The target was the DnaD domain-containing protein from Lactobacillus selangorensis: MTMDLFTALKGYRNWLERNALAPNAQVLWFHILMVANEAFWPEHISIRNSVLMTRTNIQSEKTLQRNRDVLVNKGLIKYHSGGKRQAGIYELIPFPTVPTTEGGQLTN

The starting design was a 76-residue minibinder: SEEEEEFLRKQYPRIMAAAQEMGIKGVERLIAEAEKALEDLKAEGEPESEALEDIKESLKKRLESLKREKEKEASQ

Predicted structure:
Amino acid sequence: MTMDLFTALKGYRNWLERNALAPNAQVLWFHILMVANEAFWPEHISIRNSVLMTRTNIQSEKTLQRNRDVLVNKGLIKYHSGGKRQAGIYELIPFPTVPTTEGGQLTN
Amino acid sequence: SEEEEEFLRKQYPRIMAAAQEMGIKGVERLIAEAEKALEDLKAEGEPESEALEDIKESLKKRLESLKREKEKEASQ
């Protein structure tokens, strides 16, 4: 499956029909999404806090962490710290898709 | 639909802010993706999207600005 920005935004719009996301968390998620798109959607995305803070205009690491926690709790990302002064590791969680039934059996 | 147009209009400033951090290849990719989204709407029989057209045109302007800057550097 080849992901692109507008396919991802369509999934996000559908997700918003039953969910909500605070404005700063939306901005943070969007910039993580753009990094993923630019890198051709790797499973794991390495992003330094300073890059995200600059792009989102989030001025403290505490606020960045709170917004990351929101995204994790809402099921939009997974996040793993790389340690002190290391890039964080991000995974975008795909929006749900309908499993195919061609060939008879669903798995999951 | 009107809801999809309103949603895309909300994304427009975010897309353009992100594009400021991109080089020529990144912006070219976004333009191609916007064109594909417009073609998909047409193939599905959906109305044209003014928001997608506006995004595409703004990205093209950004691309031209980046190309002019690159040409200026190459001539120095």

The site combined a nonpolar patch on the target's helices, including Leu5, Phe6, Leu9, Phe30 and Met34, with polar residues such as Arg13 and Asn37 and the loop residues Asp4 and Phe40. The binder engaged it mainly through helices 1 and 2, while helix 3 also reached target Phe6. All structures and binding changes described here were computed predictions, not experimental observations. Each step was built on and compared with the current lead, the best design up to that point.

## Step 1: Ala34Val

For Ala34Val, in binder helix 2, the model expected binding to fall. Both side chains lay against target Phe6, but with valine, binder Gln11 lost contact with target Leu9, and binder Ile15 and Leu30 with target Leu5. The branched side chain may have nudged the surfaces apart, and the swap was dropped.

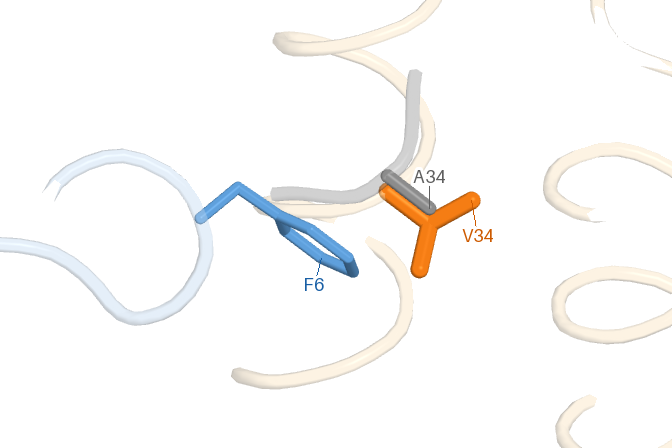
Ala34Val beside target Phe6, with the old side chain in gray, the new one in orange and the target in blue. Dashes in these pictures mark polar contacts in a single prediction; the text follows the consensus of the predictions, so the two can differ.

## Step 2: Ile15Phe

Predicted binding by the Ile15Phe variant trailed that of the current lead by a wide margin. From helix 1, isoleucine had nestled against target Leu5, Phe6 and Phe30. The variant could not be placed reliably on the target, so a poor fit of the larger ring was only an inference.

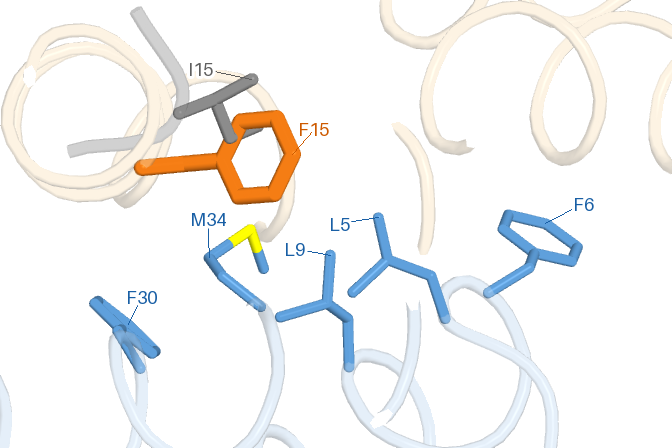
Ile15Phe among target Leu5, Phe6, Leu9, Phe30 and Met34.

## Step 3: Ile15Ala

The Ile15Ala variant was predicted to bind far less tightly than the current lead. It too yielded no dependable bound structure. Alanine's methyl group probably could not cover the nonpolar surface that isoleucine had reached, suggesting that both too little and too much bulk were costly here.

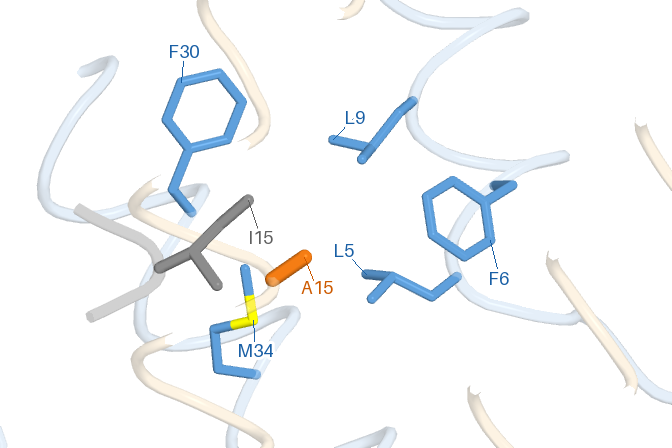
Ile15Ala with target Leu5, Phe6, Leu9, Phe30 and Met34.

## Step 4: Gln11His

The modelled grip of the Gln11His variant on the target loosened sharply. Glutamine, in helix 1, had rested on target Leu9, whereas the variant's placement was uncertain. A rigid ring may have fitted less well than the flexible amide side chain. The starting design remained the current lead.

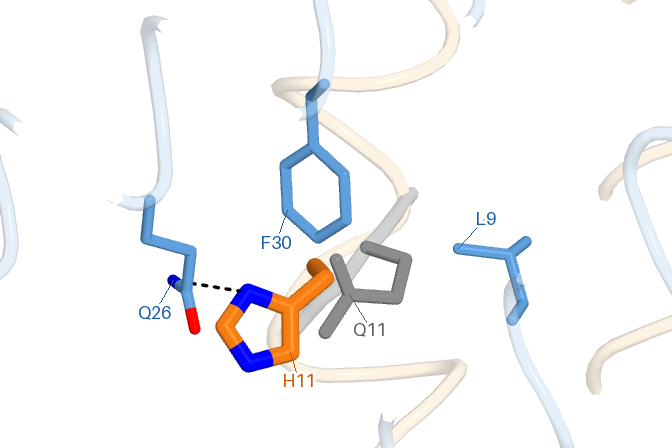
Gln11His near target Leu9, Gln26 and Phe30.

## Step 5: Glu3Ala, Glu6Lys, Arg14Leu and Glu73Arg

Together, Glu3Ala, Glu6Lys, Arg14Leu and Glu73Arg produced tighter predicted binding than the current lead. In helix 1, Leu14 gave up arginine's hydrogen bond to target Gln26 but stayed against target Phe30, a natural partner for a nonpolar side chain. Binder Ala3 only grazed target Arg13, with which glutamate had formed a salt bridge. Binder positions 6 (helix 1) and 73 (helix 3) had no lasting target contact before or after.

A better match to target Phe30 could have outweighed the lost polar bonds, but no swap was tested alone, so none could be credited. All four were carried forward.

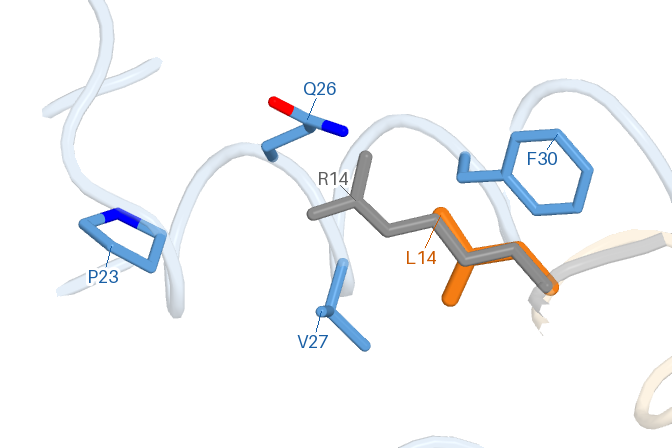
Arg14Leu with target Pro23, Gln26, Val27 and Phe30.

## Step 6: Arg29His

For Arg29His, in helix 2, binding was expected to fall. Like arginine, histidine hydrogen-bonded to the backbone and side chain of target Asn37 and lay against target Phe40, and it added packing against that asparagine. These contacts did not explain the decline. Arginine was retained.

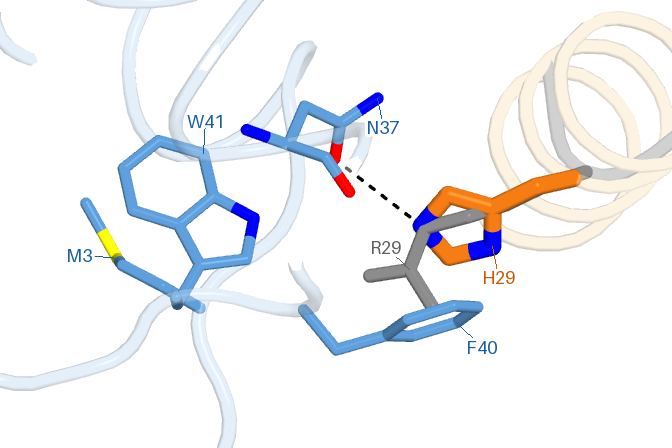
Arg29His near target Met3, Asn37, Phe40 and Trp41.

## Step 7: Glu21His

Computed binding by the Glu21His variant surpassed that of the current lead. Both glutamate and histidine at this helix 1 position leaned on target Arg55. Glutamate had formed no salt bridge there despite its opposite charge, and a flat ring may have offered the arginine a better packing surface. The swap was kept.

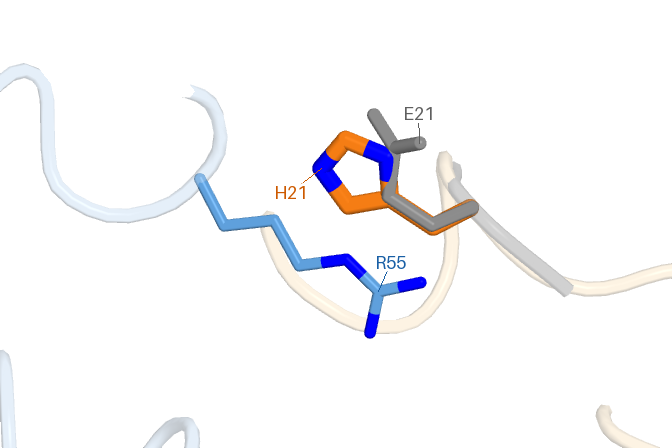
Glu21His beside target Arg55.

## Step 8: Leu30Gly

The Leu30Gly variant was predicted to bind much less tightly than the current lead. Leucine, in helix 2, had touched target Met34, and no reliable complex emerged without it. Glycine removes the side chain and tends to destabilize helices, so either lost packing or a weakened fold could have been responsible. Leucine stayed.

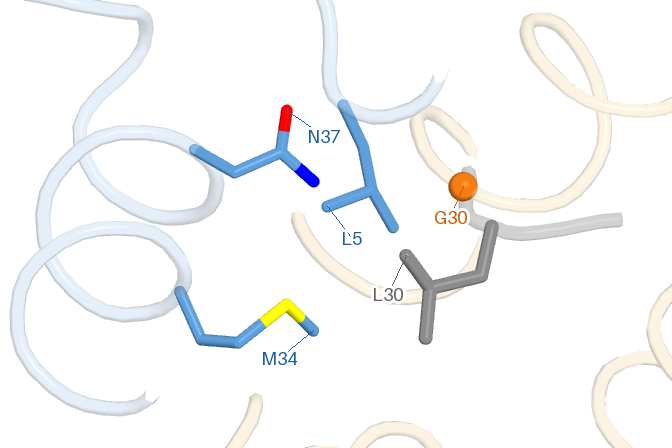
Leu30Gly with target Leu5, Met34 and Asn37.

## Step 9: Ile15Met

With Ile15Met, the binder's predicted grip loosened. Methionine preserved the contacts with target Leu5, Phe6 and Phe30. Elsewhere, binder Met22 reached target Met34 while binder Gln11 left target Leu9. The penalty was milder than with phenylalanine or alanine, perhaps because methionine approximates isoleucine's volume, though not its branched shape. The swap was discarded.

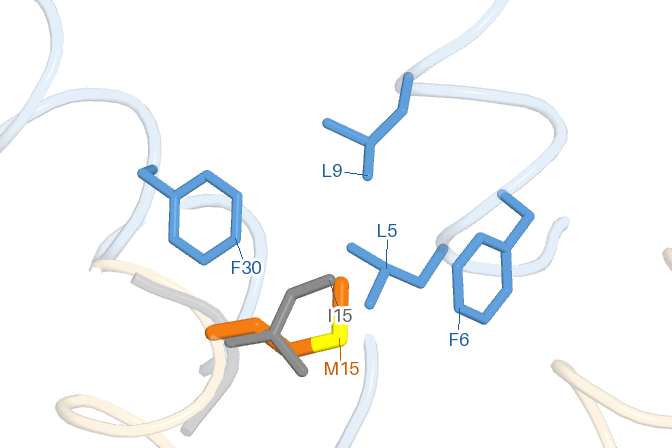
Ile15Met among target Leu5, Phe6, Leu9 and Phe30.

## Step 10: Glu33Ser

Glu33Ser in helix 2, when compared with the current lead, produced tighter modelled binding. Glutamate had packed against target Asp4 and Phe6, bringing two negative charges close, and had hydrogen-bonded to target Asn37 and the Leu5 backbone. Serine lost the backbone bond but kept the one to Asn37, and sat against target Leu5 and Phe6.

Binder Leu8, His21 and Lys36 gained contacts with target Phe6, Thr54 and Asp4, respectively, while binder Gln11, Ile15 and Leu30 lost theirs with target Leu9, Leu5 and Met34. Relief of charge repulsion was a plausible cause of the gain, although this wider repacking may have contributed. The variant became the current lead.

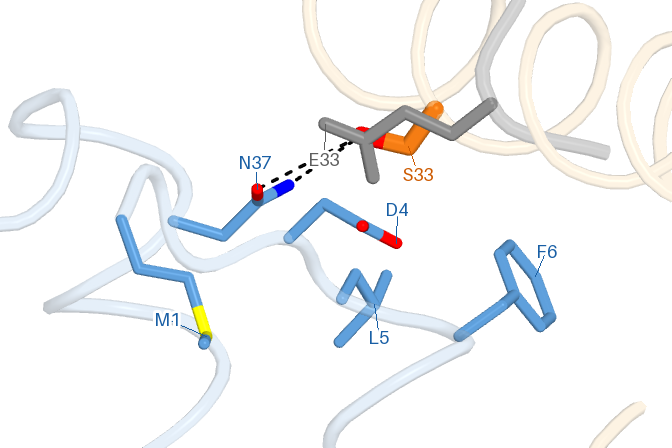
Glu33Ser with target Asp4, Leu5, Phe6 and Asn37.

## Step 11: Ile15Phe

For Ile15Phe, now made in the updated lead, the model expected binding to fall steeply. Isoleucine had contacted target Phe6 and Phe30, whereas the ring met target Leu5, Phe6, Leu9 and Met34 but missed Phe30. Other contacts shifted too: binder Phe7 traded target Leu9 for Leu16, and binder His21 lost target Thr54. The ring seemed to force a less favorable seating despite touching more residues, and it was again rejected.

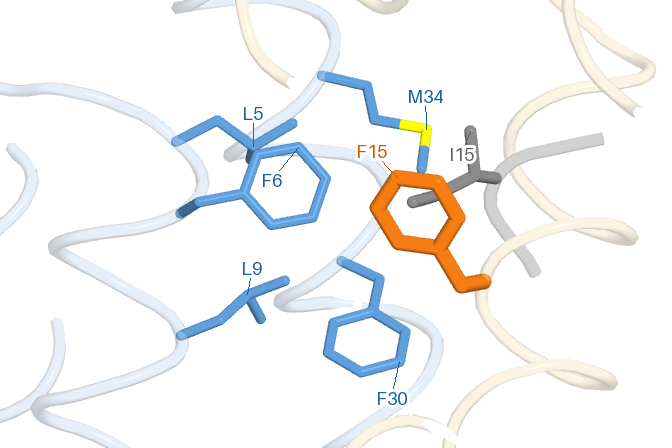
Ile15Phe alongside target Leu5, Phe6, Leu9, Phe30 and Met34.

## Step 12: Lys72Ala

Predicted binding by the Lys72Ala variant resembled that of the current lead. Neither side chain at this helix 3 position made persistent contact with the target, which probably explained the indifference. The swap was not adopted.

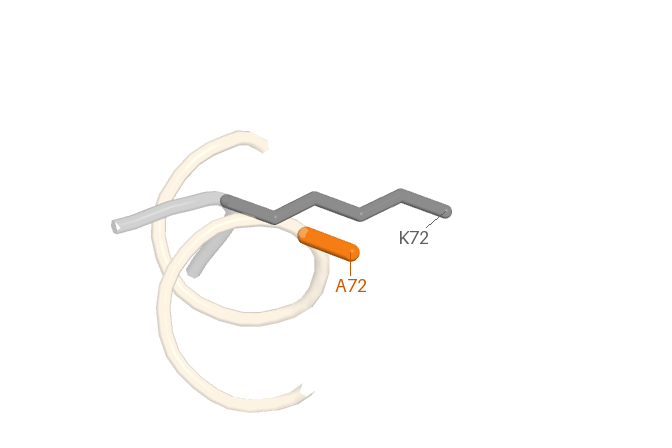
Lys72Ala, with no target residue near enough to be drawn.

## Step 13: Leu52Glu

The Leu52Glu variant was computed to bind far less tightly than the current lead. Leucine had reached from helix 3 to target Phe6, and the variant had no trustworthy bound arrangement. A carboxylate is costly to bury and probably suited neither that aromatic ring nor the binder's own nonpolar packing. Leucine was retained.

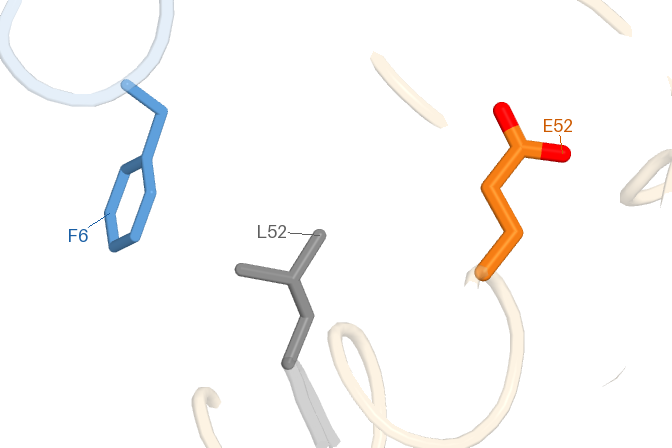
Leu52Glu near target Phe6, with the variant laid onto the earlier design's pose.

## Step 14: Glu4His, Ile15Val, Ala18Val and Arg29Met

With Glu4His, Ile15Val and Ala18Val in helix 1 and Arg29Met in helix 2, the modelled grip loosened greatly. Binder Glu4 had formed a salt bridge with target Arg13, and the other three positions had engaged target Phe6 and Phe30, Met34, and Asn37 and Phe40, respectively. The variant could not be positioned with confidence. Removing two charged groups while reshaping two nonpolar contacts offered several possible causes, none separable from the rest. No swap was kept.

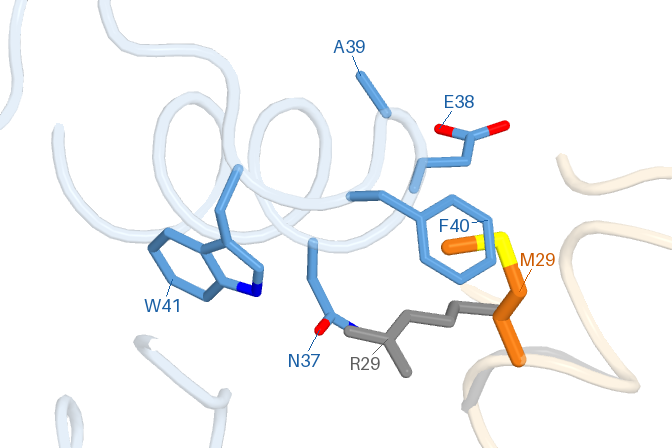
Arg29Met near target Asn37, Glu38, Phe40 and Trp41, with the variant laid onto the earlier design's pose.

## Step 15: His21Asp

His21Asp produced much looser predicted binding than the current lead. Histidine had lain against target Thr54 and Arg55, whereas aspartate made no sustained target contact. Together with the earlier glutamate comparison, this suggested that reach and packing surface mattered more here than a charge opposite to the arginine's. Histidine stayed.

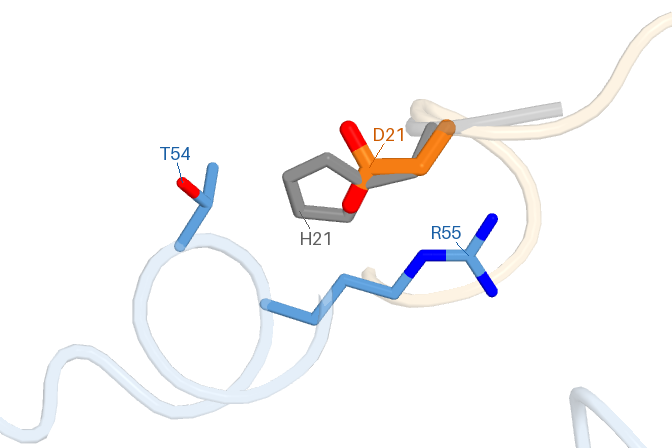
His21Asp with target Thr54 and Arg55.

## Step 16: Arg29Ser

For Arg29Ser, the model expected binding to fall. Serine still touched target Phe40 but lost arginine's hydrogen bonds and packing with target Asn37, and binder His21 parted from target Thr54. Because histidine had kept those bonds and also fared worse, arginine's length or charge may have mattered as well. The swap was dropped.

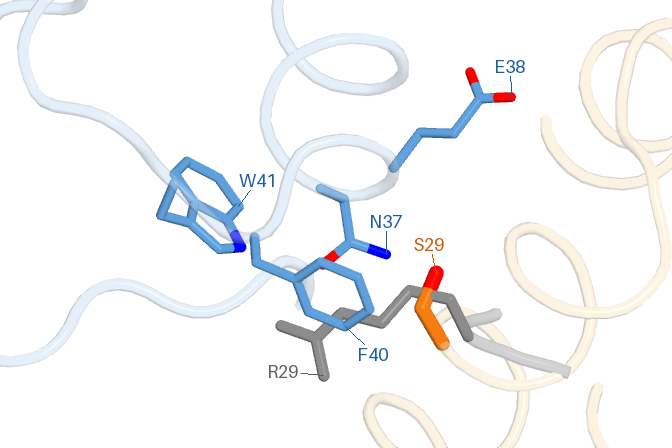
Arg29Ser near target Asn37, Glu38, Phe40 and Trp41.

## The final design

The best design came from step 10 and carried Glu3Ala, Glu6Lys, Arg14Leu, Glu21His, Glu33Ser and Glu73Arg. Its interface was modelled with confidence, and its predicted binding far exceeded that of the starting design.

Its sequence was: SEAEEKFLRKQYPLIMAAAQHMGIKGVERLIASAEKALEDLKAEGEPESEALEDIKESLKKRLESLKREKEKRASQ

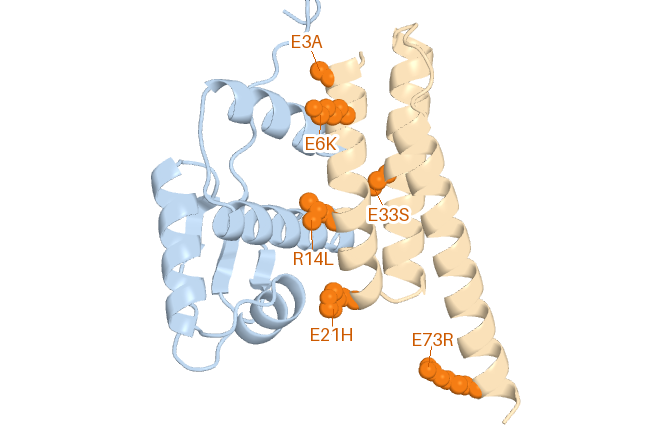
The final complex, with the target in pale blue, the binder in pale orange and the side chains that differ from the start as orange spheres.

Overall, the predictions favored closely fitted nonpolar side chains over target Phe6, Phe30 and Met34. On the binder, Ile15 outperformed every replacement tried, alanine was preferred to valine at position 34, and Leu52 to glutamate. Binder Leu30 was preferred to glycine, although it no longer contacted the target in the final model. Binder Phe7, Leu8, Leu14, Ala18 and Ala37 added nonpolar packing, but their individual contributions were not isolated.

Around that patch, the predictions favored binder Arg29 against target Asn37 and Phe40, a histidine ring at position 21 against target Thr54 and Arg55, and a small, neutral hydrogen-bonding residue, serine, at position 33. Salt bridges also joined binder Glu4 to target Arg13 and binder Lys36 to target Asp4. The choices to avoid, by these predictions, were acidic side chains at binder positions 21, 33 and 52, shorter ones at 29, glycine at 30, added bulk at 34, and departures from isoleucine's size and shape at 15.